The target is uS15, a protein of the small ribosomal subunit, here from bony vertebrates and possibly represented by only one domain.

Target sequence: MVEGSVAWLKLTSDDVKEQIYKLAKKGLTPSQIGVILRDSHGVAQVRFVTGNKILRILKSKGLAPDLPEDLYHLIKKAVAVRKHLERNRKDKDAKFRLILIESRIHRLARYYKTKRVLPPNWKYESSTASALVA

The starting design is a helical minibinder of 89 residues: GEEVVERIRREGKREIRRRLRRREGPRATEEMIRQQQDIIDSIVDAVYELGFTEEDLEEVKPKLSSDQKEIVDIVLKYLRKYERLRRAA

The two are predicted to dock like this:
């Protein structure tokens, strides 16, 4: 009866961080963690409570995801479009969209290599991209 | 197979670099060139990994910007060149 109301209203910075670690160990992305903390635990903005973004908090504990979230999302979208095209080979709009999505993947990967978030030898390969995403 | 694919990438990227430097002169930054070259990689992947045909590439061109249409035409040029050489062998 007291779960999620009184106890969560008194969460400290360390309490919020511990919840972040727990959710990350379950495989949730930083964005999903933020939504859950807002919706289920009443923490509207992690940065105001902890002083840091969720991603930085995860990096300090070694729990950051292998790929940046926006790159992961683009790759996931490209894989979904490729799967759609296997069954709908005449979909010209999907073919056009795929060409543009994959060019954005190359650009974003180059950006992250410049920022040293990705290894400098990291390479996107369309044939094995499904292994990079769930 | 793989040697031809890499040759098409290399020739296409060299040509877009040449065209951008001619068109933009000193304003052709390395990042501008690389962004156009990323589209070459995407198109080559579509052909050799997804089986896009030359007809497919022609059909998507109307939805593309003029710069993107140019890149498709560059890739088609080198696809046709190497397909002619392959058939002649």
């Amino acid at each position: 009866m007291v779960e999620g109301s009184v106890a969560w209203l008194k969460l400290t910075s360390d309490d919020v961080k511990e919840q972040i670690y727990k959710l990350a160990k379950k495989g949730l992305t930083p964005s999903q963690i933020g939504v859950i903390l807002r919706d289920s635990h009443g923490v509207a903005q992690v940065r105001f409570v902890t002083g840091n973004k969720i991603l930085r908090i995860l990096k300090s504990k070694g729990l950051a995801p292998d790929l940046p979230e926006d790159l992961y999302h683009l790759i996931k979208k490209a894989v979904a479009v490729r799967k759609h095209l296997e069954r709908n080979r005449k979909d010209k709009d999907a073919k056009f969209r795929l060409i543009l999505i994959e060019s954005r993947i190359h650009r974003l990967a180059r950006y992250y290599k410049t920022k040293r978030v990705l290894p400098p030898n990291w390479k996107y390969e369309s044939s094995t991209a499904s292994a990079l995403v769930a | 197979g793989e040697e031809v694919v890499e040759r098409i990438r290399r020739e296409g990227k060299r040509e877009i670099r040449r065209r951008l430097r001619r068109r933009e002169g000193p304003r052709a930054t390395e990042e501008m060139i690389r962004q156009q070259q990323d589209i070459i990689d995407s198109i080559v992947d579509a052909v050799y990994e997804l089986g896009f045909t030359e007809e497919d590439l022609e059909e998507v061109k109307p939805k593309l910007s003029s710069d993107q249409k140019e890149i498709v035409d560059i890739v088609l040029k080198y696809l046709r060149k190497y397909e002619r050489l392959r058939r002649a062998a």

The site is a mostly helical surface where the target's hydrophobic Phe96, Leu98 and Ile99 lie among charged residues such as Arg82, Lys95, Glu102 and Arg110. The binder meets it mainly with its second and third helices and the loop between them. All residues named here from 82 upward belong to the target, and those with lower numbers belong to the binder.

Structures and outcomes alike are computed, not measured, with each change in binding taken from how a structure prediction model scores the interface. Each candidate is built on the current lead and compared with it, beginning with the starting design.

The first candidate has leucine in place of Phe52 and methionine in place of Gln68, and it scores below the current lead. Phe52, in the loop after the second helix, rests against the target's Lys95 and Ile99, while Gln68 in the fourth helix only grazes Leu100. The variant cannot be placed reliably. Leucine may cover that surface less well than a broad ring.

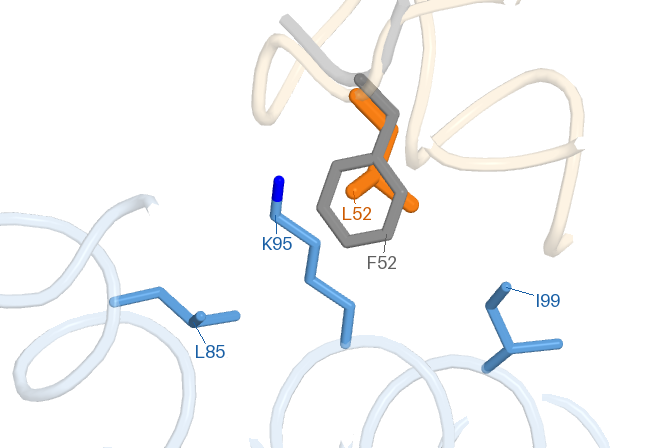
Leucine in place of Phe52, overlaid on the earlier pose near Leu85, Lys95 and Ile99, with the old side chain gray, the new one orange and the target's residues blue. These views use one predicted model apiece and draw its polar contacts as dashes; some don't hold up in repeat predictions, and the text doesn't count them.

With lysine in place of Phe52 and tyrosine in place of Val60, the predicted effect is negative. Val60, in the third helix, normally lies against the target's Phe96. No dependable pose emerges, but tyrosine could crowd that ring, and lysine would bring a positive charge close to the target's Lys95.

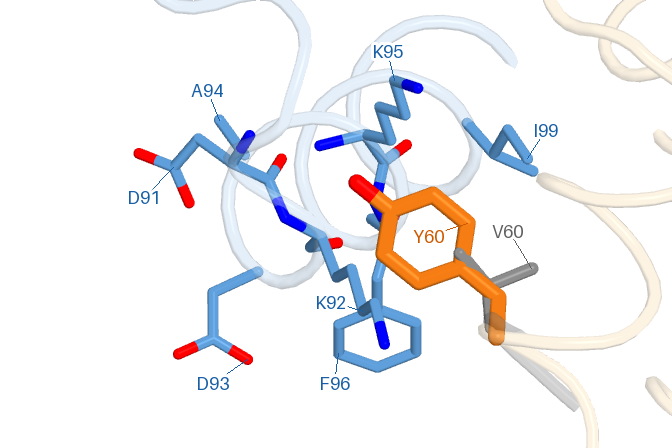
Tyrosine in place of Val60, overlaid on the earlier pose near the target's Lys95, Phe96 and Ile99.

Arginine in place of both Phe52 and Leu57 is predicted to destabilize the complex. Both original side chains face the target's Ile99, although Leu57 in the third helix hardly reaches it. The binding mode becomes uncertain, plausibly because charged groups are poor partners for a hydrocarbon side chain.

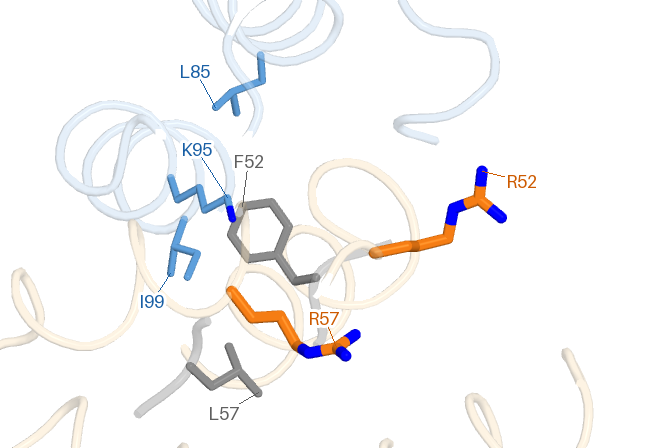
Arginines in place of Phe52 and Leu57, overlaid on the earlier pose near the target's Leu85, Lys95 and Ile99.

A candidate with arginine in place of Glu2 and glutamate in place of Ser42 is inferior by the score. Glu2, in the first helix, has no lasting contact with the target. Ser42, in the second, hydrogen bonds to the backbone of Ile99 and fits against Glu102 and Ser103. The new pose is unresolved, but a longer, acidic side chain beside Glu102 is the likelier problem.

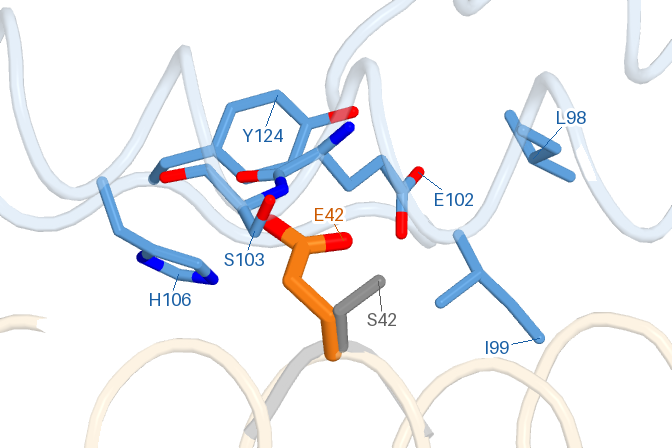
Glutamate in place of Ser42, overlaid on the earlier pose near the target's Ile99, Glu102, Ser103 and His106.

Combining glutamate in place of Asp38, glutamine in place of Lys63 and methionine in place of Gln68 gives a predicted loss. In the current lead, Asp38 on the second helix forms a salt bridge with the target's Arg110, and Lys63 on the third forms one with Asp93 while leaning on Phe96. Glutamate lengthens one charged partner and glutamine neutralizes the other. Without a reliable pose, their effects cannot be told apart.

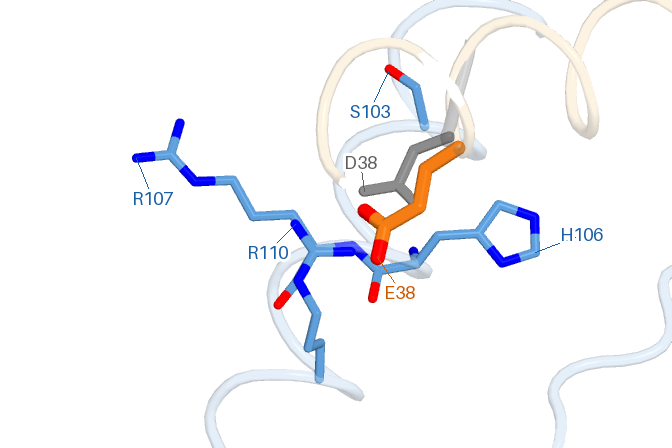
Glutamate in place of Asp38, overlaid on the earlier pose near the target's Ser103, His106, Arg107 and Arg110.

Serine in place of Glu59, together with methionine in place of Lys63, scores below the current lead. These third-helix residues pair with the target's Lys92 and Asp93, respectively. Neither replacement can make a salt bridge, which may be why the binder finds no well-defined position.

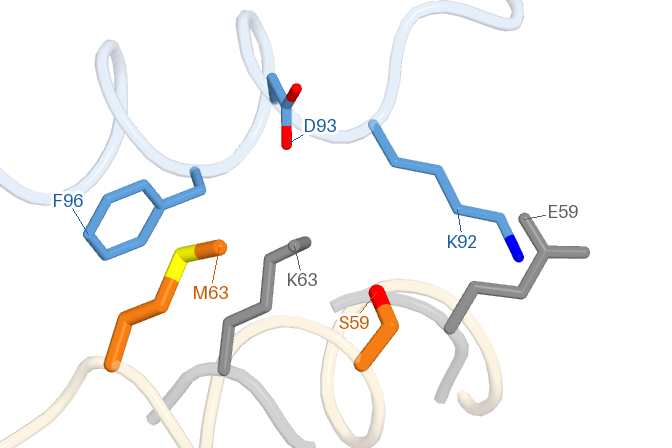
Serine in place of Glu59 and methionine in place of Lys63, with the target's Lys92, Asp93 and Phe96.

Glutamine in place of Arg34 and methionine in place of Leu50 bring a large predicted gain. Both lie on the second helix. Arg34 holds its positive charge near the target's Arg110, whereas neutral glutamine hydrogen bonds to it. Met50 keeps leucine's contact with Arg82 and trades Leu98 for Leu85, while the binder's Phe52 picks up Leu98. Relief of repulsion and better packing could both contribute, and the pair is carried forward in the current lead.

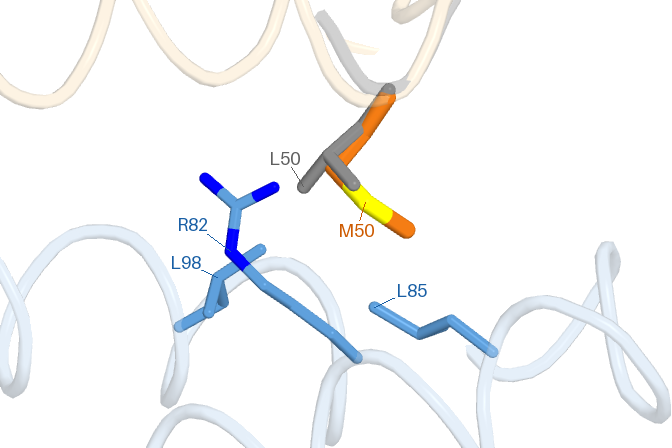
Methionine in place of Leu50, with the target's Arg82, Leu85 and Leu98.

Arginine in place of Gln34, with tyrosine in place of Met50, is far inferior by the score. The variant has no trustworthy pose. Arginine would restore the like charge beside the target's Arg110, and a rigid ring may not fit where methionine bends against Arg82 and Leu85.

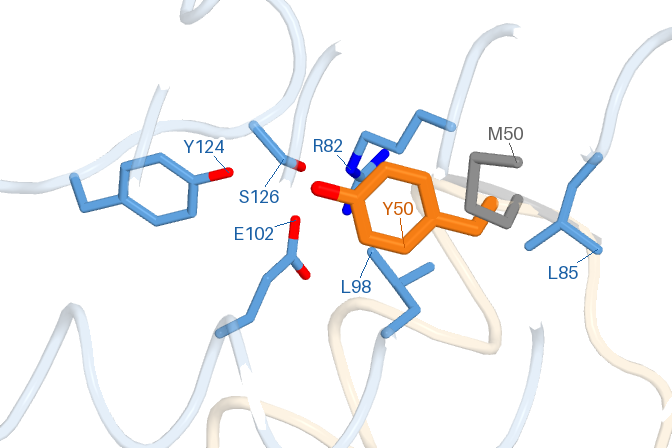
Tyrosine in place of Met50, overlaid on the earlier pose near the target's Arg82, Leu85 and Leu98.

The predicted effect is strongly negative for tyrosine in place of Ser42, tryptophan in place of Phe52 and isoleucine in place of Lys63. Ser42 sits close to the target's helix, and Phe52 already fits among Leu85, Lys95, Leu98 and Ile99, so larger rings may overfill both spaces. Isoleucine also gives up the charge that pairs with Asp93. The resulting arrangement is too uncertain to single out a cause.

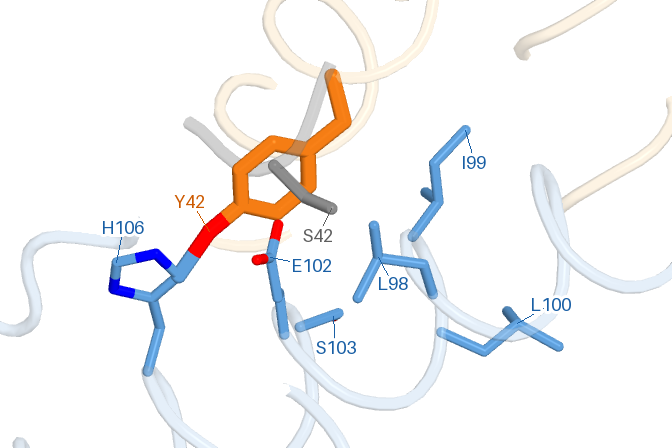
Tyrosine in place of Ser42, with the target's Ile99, Glu102, Ser103 and His106.

Aspartate in place of Glu6 and valine in place of Asp38 score far below the current lead, with no settled pose. Glu6, in the first helix, makes no steady contact. Asp38 lies against the target's Ser103, His106 and Arg107 and pairs with Arg110, so a nonpolar valine in these polar surroundings is the more plausible cause.

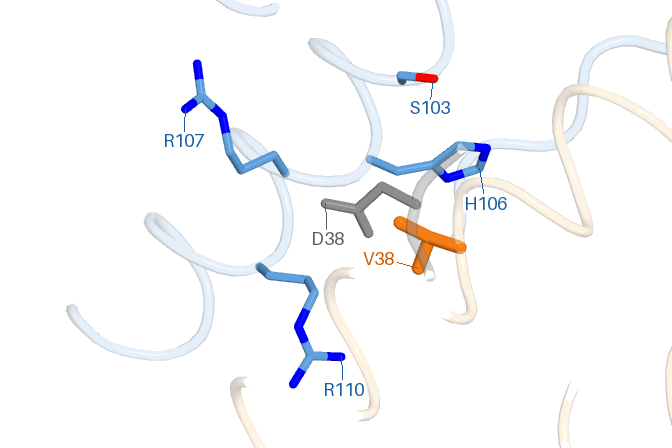
Valine in place of Asp38, with the target's Ser103, His106, Arg107 and Arg110.

Leucine in place of Met50 and tyrosine in place of Glu59 produce a predicted loss. Leucine keeps the target's Arg82 but lets go of Leu85. Tyrosine still lies against Lys92 and adds a hydrogen bond to Asp93. Elsewhere, the binder's Phe52 loses Leu98, Val60 loses Lys95, and Glu31 loses a salt bridge to Arg107. The new hydrogen bond apparently does not make up for this loosening.

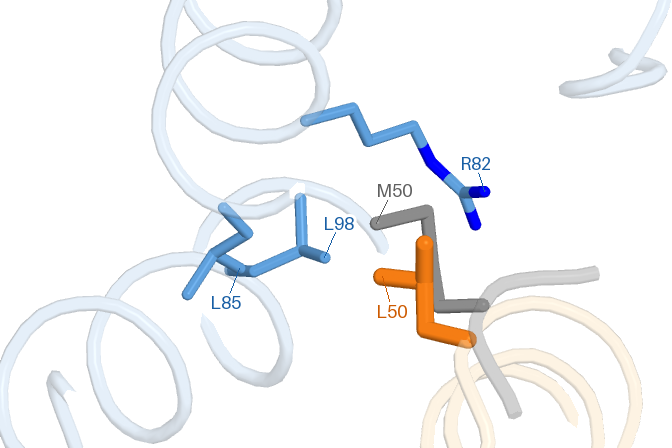
Leucine in place of Met50, with the target's Arg82, Leu85 and Leu98.

Aspartate in place of Glu31, alongside tyrosine in place of Ser42, is predicted to destabilize the complex greatly. Glu31, on the second helix, forms salt bridges with the target's Arg107 and Arg110, which a shorter acid may struggle to reach. Tyrosine again puts bulk where serine approaches the backbone of Ile99. Both explanations are tentative, since the pose is unreliable.

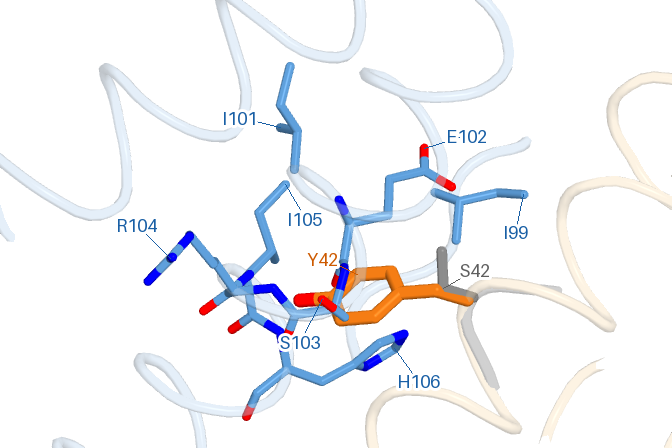
Tyrosine in place of Ser42, overlaid on the earlier pose near the target's Ile99, Glu102, Ser103 and His106.

A candidate with phenylalanine in place of Ala46 and leucine in place of Gln68 is superior by the score. Ala46, on the second helix, scarcely reaches the target's Ile99, whereas the ring contacts Arg82, Leu98, Ile99 and Glu102, apparently filling unused space. Leu68 settles against Ser103. The binder also shifts: Glu31 loses its salt bridges, Gln34 loses its hydrogen bond, and Lys13 comes near the like-charged Lys123, but Met32 gains contact with Arg110 and Gln35 with His106. The added packing probably outweighs the costs, and both substitutions enter the current lead.

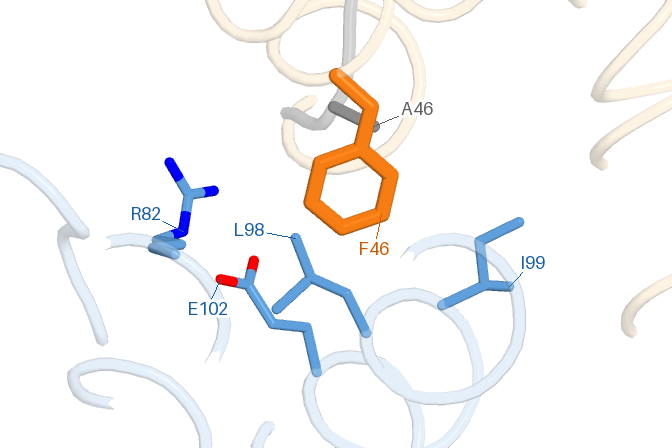
Phenylalanine in place of Ala46, with the target's Arg82, Leu98, Ile99 and Glu102.

Glutamate in place of Asp38 and arginine in place of Met50 give a large predicted loss. In the shifted pose, Asp38 has a backbone hydrogen bond with the target's His106 and a salt bridge with Lys123. Met50 lies against Arg82 and Leu85, with a backbone hydrogen bond to Arg89. The variant cannot be positioned with confidence, but another arginine among those positive charges is likely to be repelled, and glutamate may overreach.

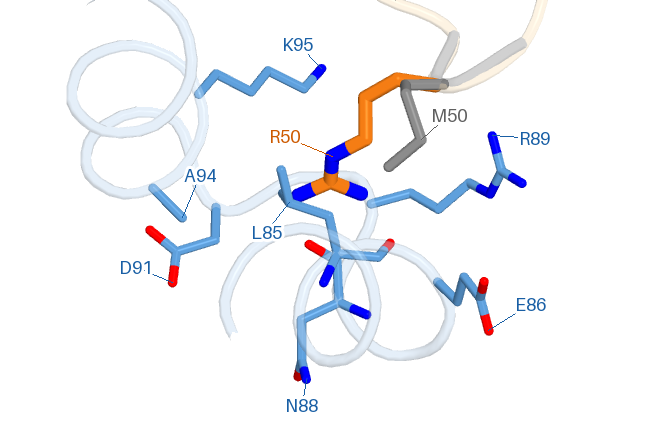
Arginine in place of Met50, overlaid on the earlier pose near the target's Leu85, Glu86, Arg89 and Lys95.

With glutamate in place of Ser42 and glutamine in place of Glu49, the candidate scores far below the current lead and lacks a clear pose. Glu49, late in the second helix, only brushes the target's Ser126. Ser42 now hydrogen bonds to Glu102 and His106, and glutamate would presumably turn the first of these attractions into a repulsion.

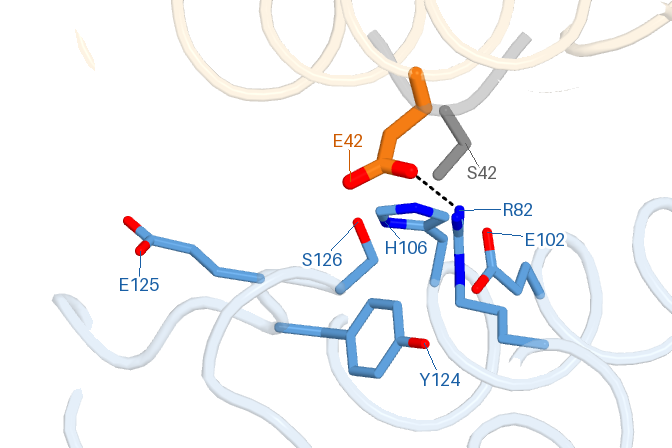
Glutamate in place of Ser42, with the target's Arg82, Glu102, His106 and Ser126.

Glutamine in place of Phe46, tryptophan in place of Phe52 and glutamine in place of Asp56 have a strongly negative predicted effect. The binder adopts a different pose. Gln46 hydrogen bonds to the target's Ser103 instead of filling the space by Leu98. Trp52 keeps Ile99 and reaches Phe96, but leaves Leu85, Lys95 and Leu98. Position 56, in the third helix, loses its salt bridge to Lys95 and all steady contact. The original side chains seem to hold the binder in register together.

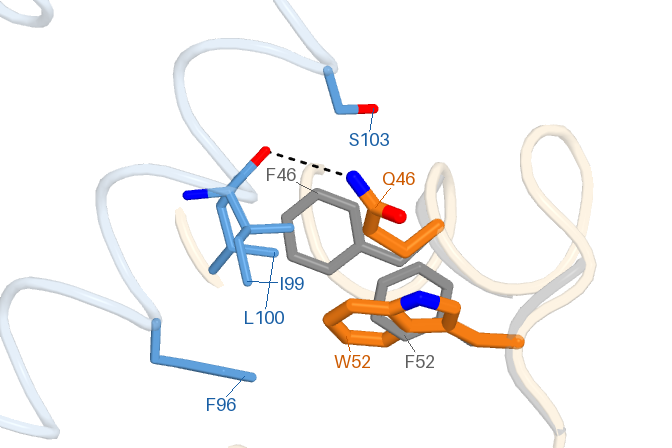
Glutamine in place of Phe46 and tryptophan in place of Phe52, with the old binder overlaid on the new pose near the target's Phe96, Ile99, Leu100 and Ser103.

Arginine in place of Gln34, asparagine in place of Glu49 and leucine in place of Met50 are together predicted to stabilize the complex. Gln34 has no steady partner in this pose, and arginine merely skims the target's Pro120, so the earlier repulsion from Arg110 seems no longer to apply. Leu50 retains only Arg82, while the backbone hydrogen bond with Arg89 passes to Asn49. The binder's Asp45 gains a salt bridge to Arg82, and Ser42 packs against Glu102, which may explain the gain. All three substitutions pass into the current lead.

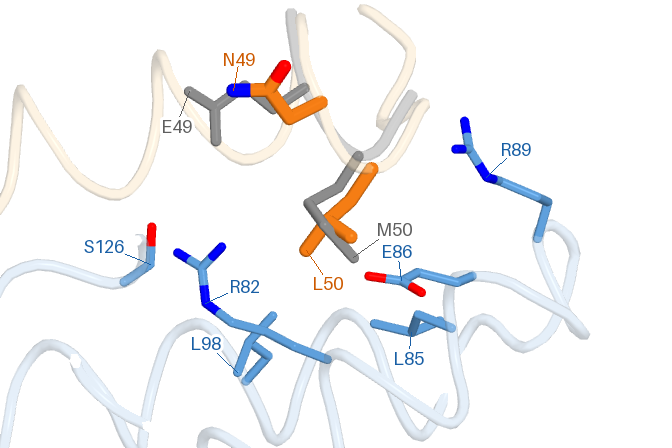
Leucine in place of Met50 and asparagine in place of Glu49, with the target's Arg82, Leu85, Arg89 and Ser126.

Aspartate in place of Met32 and glutamate in place of Ser42 make a candidate far inferior by the score. On the second helix, Asp32 fails to keep methionine's contact with the target's Arg110. Glu42 finds a salt bridge with Arg82 and a hydrogen bond with Ser126, but gives up serine's hydrogen bonds and sits near the like-charged Glu102. The binder's Gln35 also loses its packing on His106 and Arg107. The new polar contacts appear to be poor compensation.

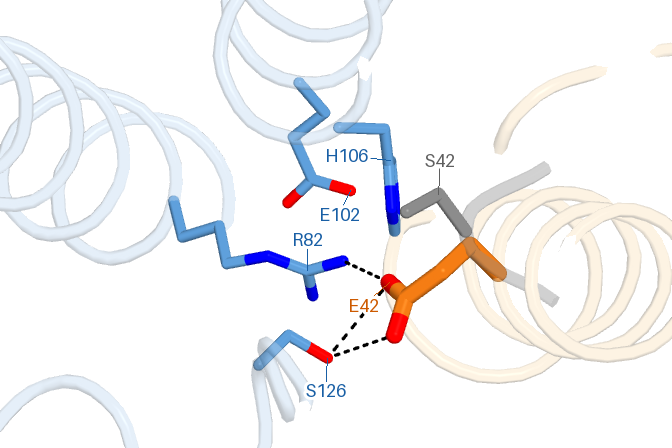
Glutamate in place of Ser42, with the target's Arg82, Glu102, His106 and Ser126.

The best design overall is the lead carrying Phe46, Asn49 and Leu68, with Arg34 and Leu50 restored to their starting identities. It scores far above the starting design, and its interface is predicted with confidence.

Final sequence: GEEVVERIRREGKREIRRRLRRREGPRATEEMIRQQQDIIDSIVDFVYNLGFTEEDLEEVKPKLSSDLKEIVDIVLKYLRKYERLRRAA

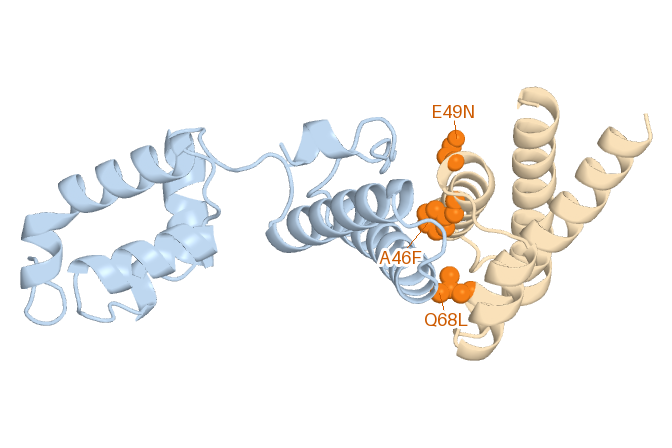
The whole final complex, with the target pale blue, the binder pale orange and the side chains that differ from the start shown as orange spheres.

The predictions favor a binder with a hydrophobic center, where phenylalanines at positions 46 and 52 cover the target's Leu98 and Ile99 and reach toward Arg82, Leu85 and Lys95. Val60, Lys63 and Leu64 rest on Phe96, Leu68 on Ser103 and Met32 on Arg110. Acidic side chains meet the basic rim: Asp38 and Asp41 pair with Lys123, Asp45 with Arg82, Asp56 with Lys95, and Glu59 with Lys92. Position 42 appears to need a small hydrogen-bonding residue such as serine for Glu102 and His106. Position 50 accepts leucine or methionine depending on the rest of the design, and a positive charge at 34 seems tolerable once it is clear of Arg110.

The predictions disfavor glutamate or tyrosine at 42, arginine or tyrosine at 50, and every replacement tried for Asp38, Phe52, Glu59 and Lys63. Because substitutions always come in groups here, these preferences are inferences, firmest where the same position is involved in repeated losses.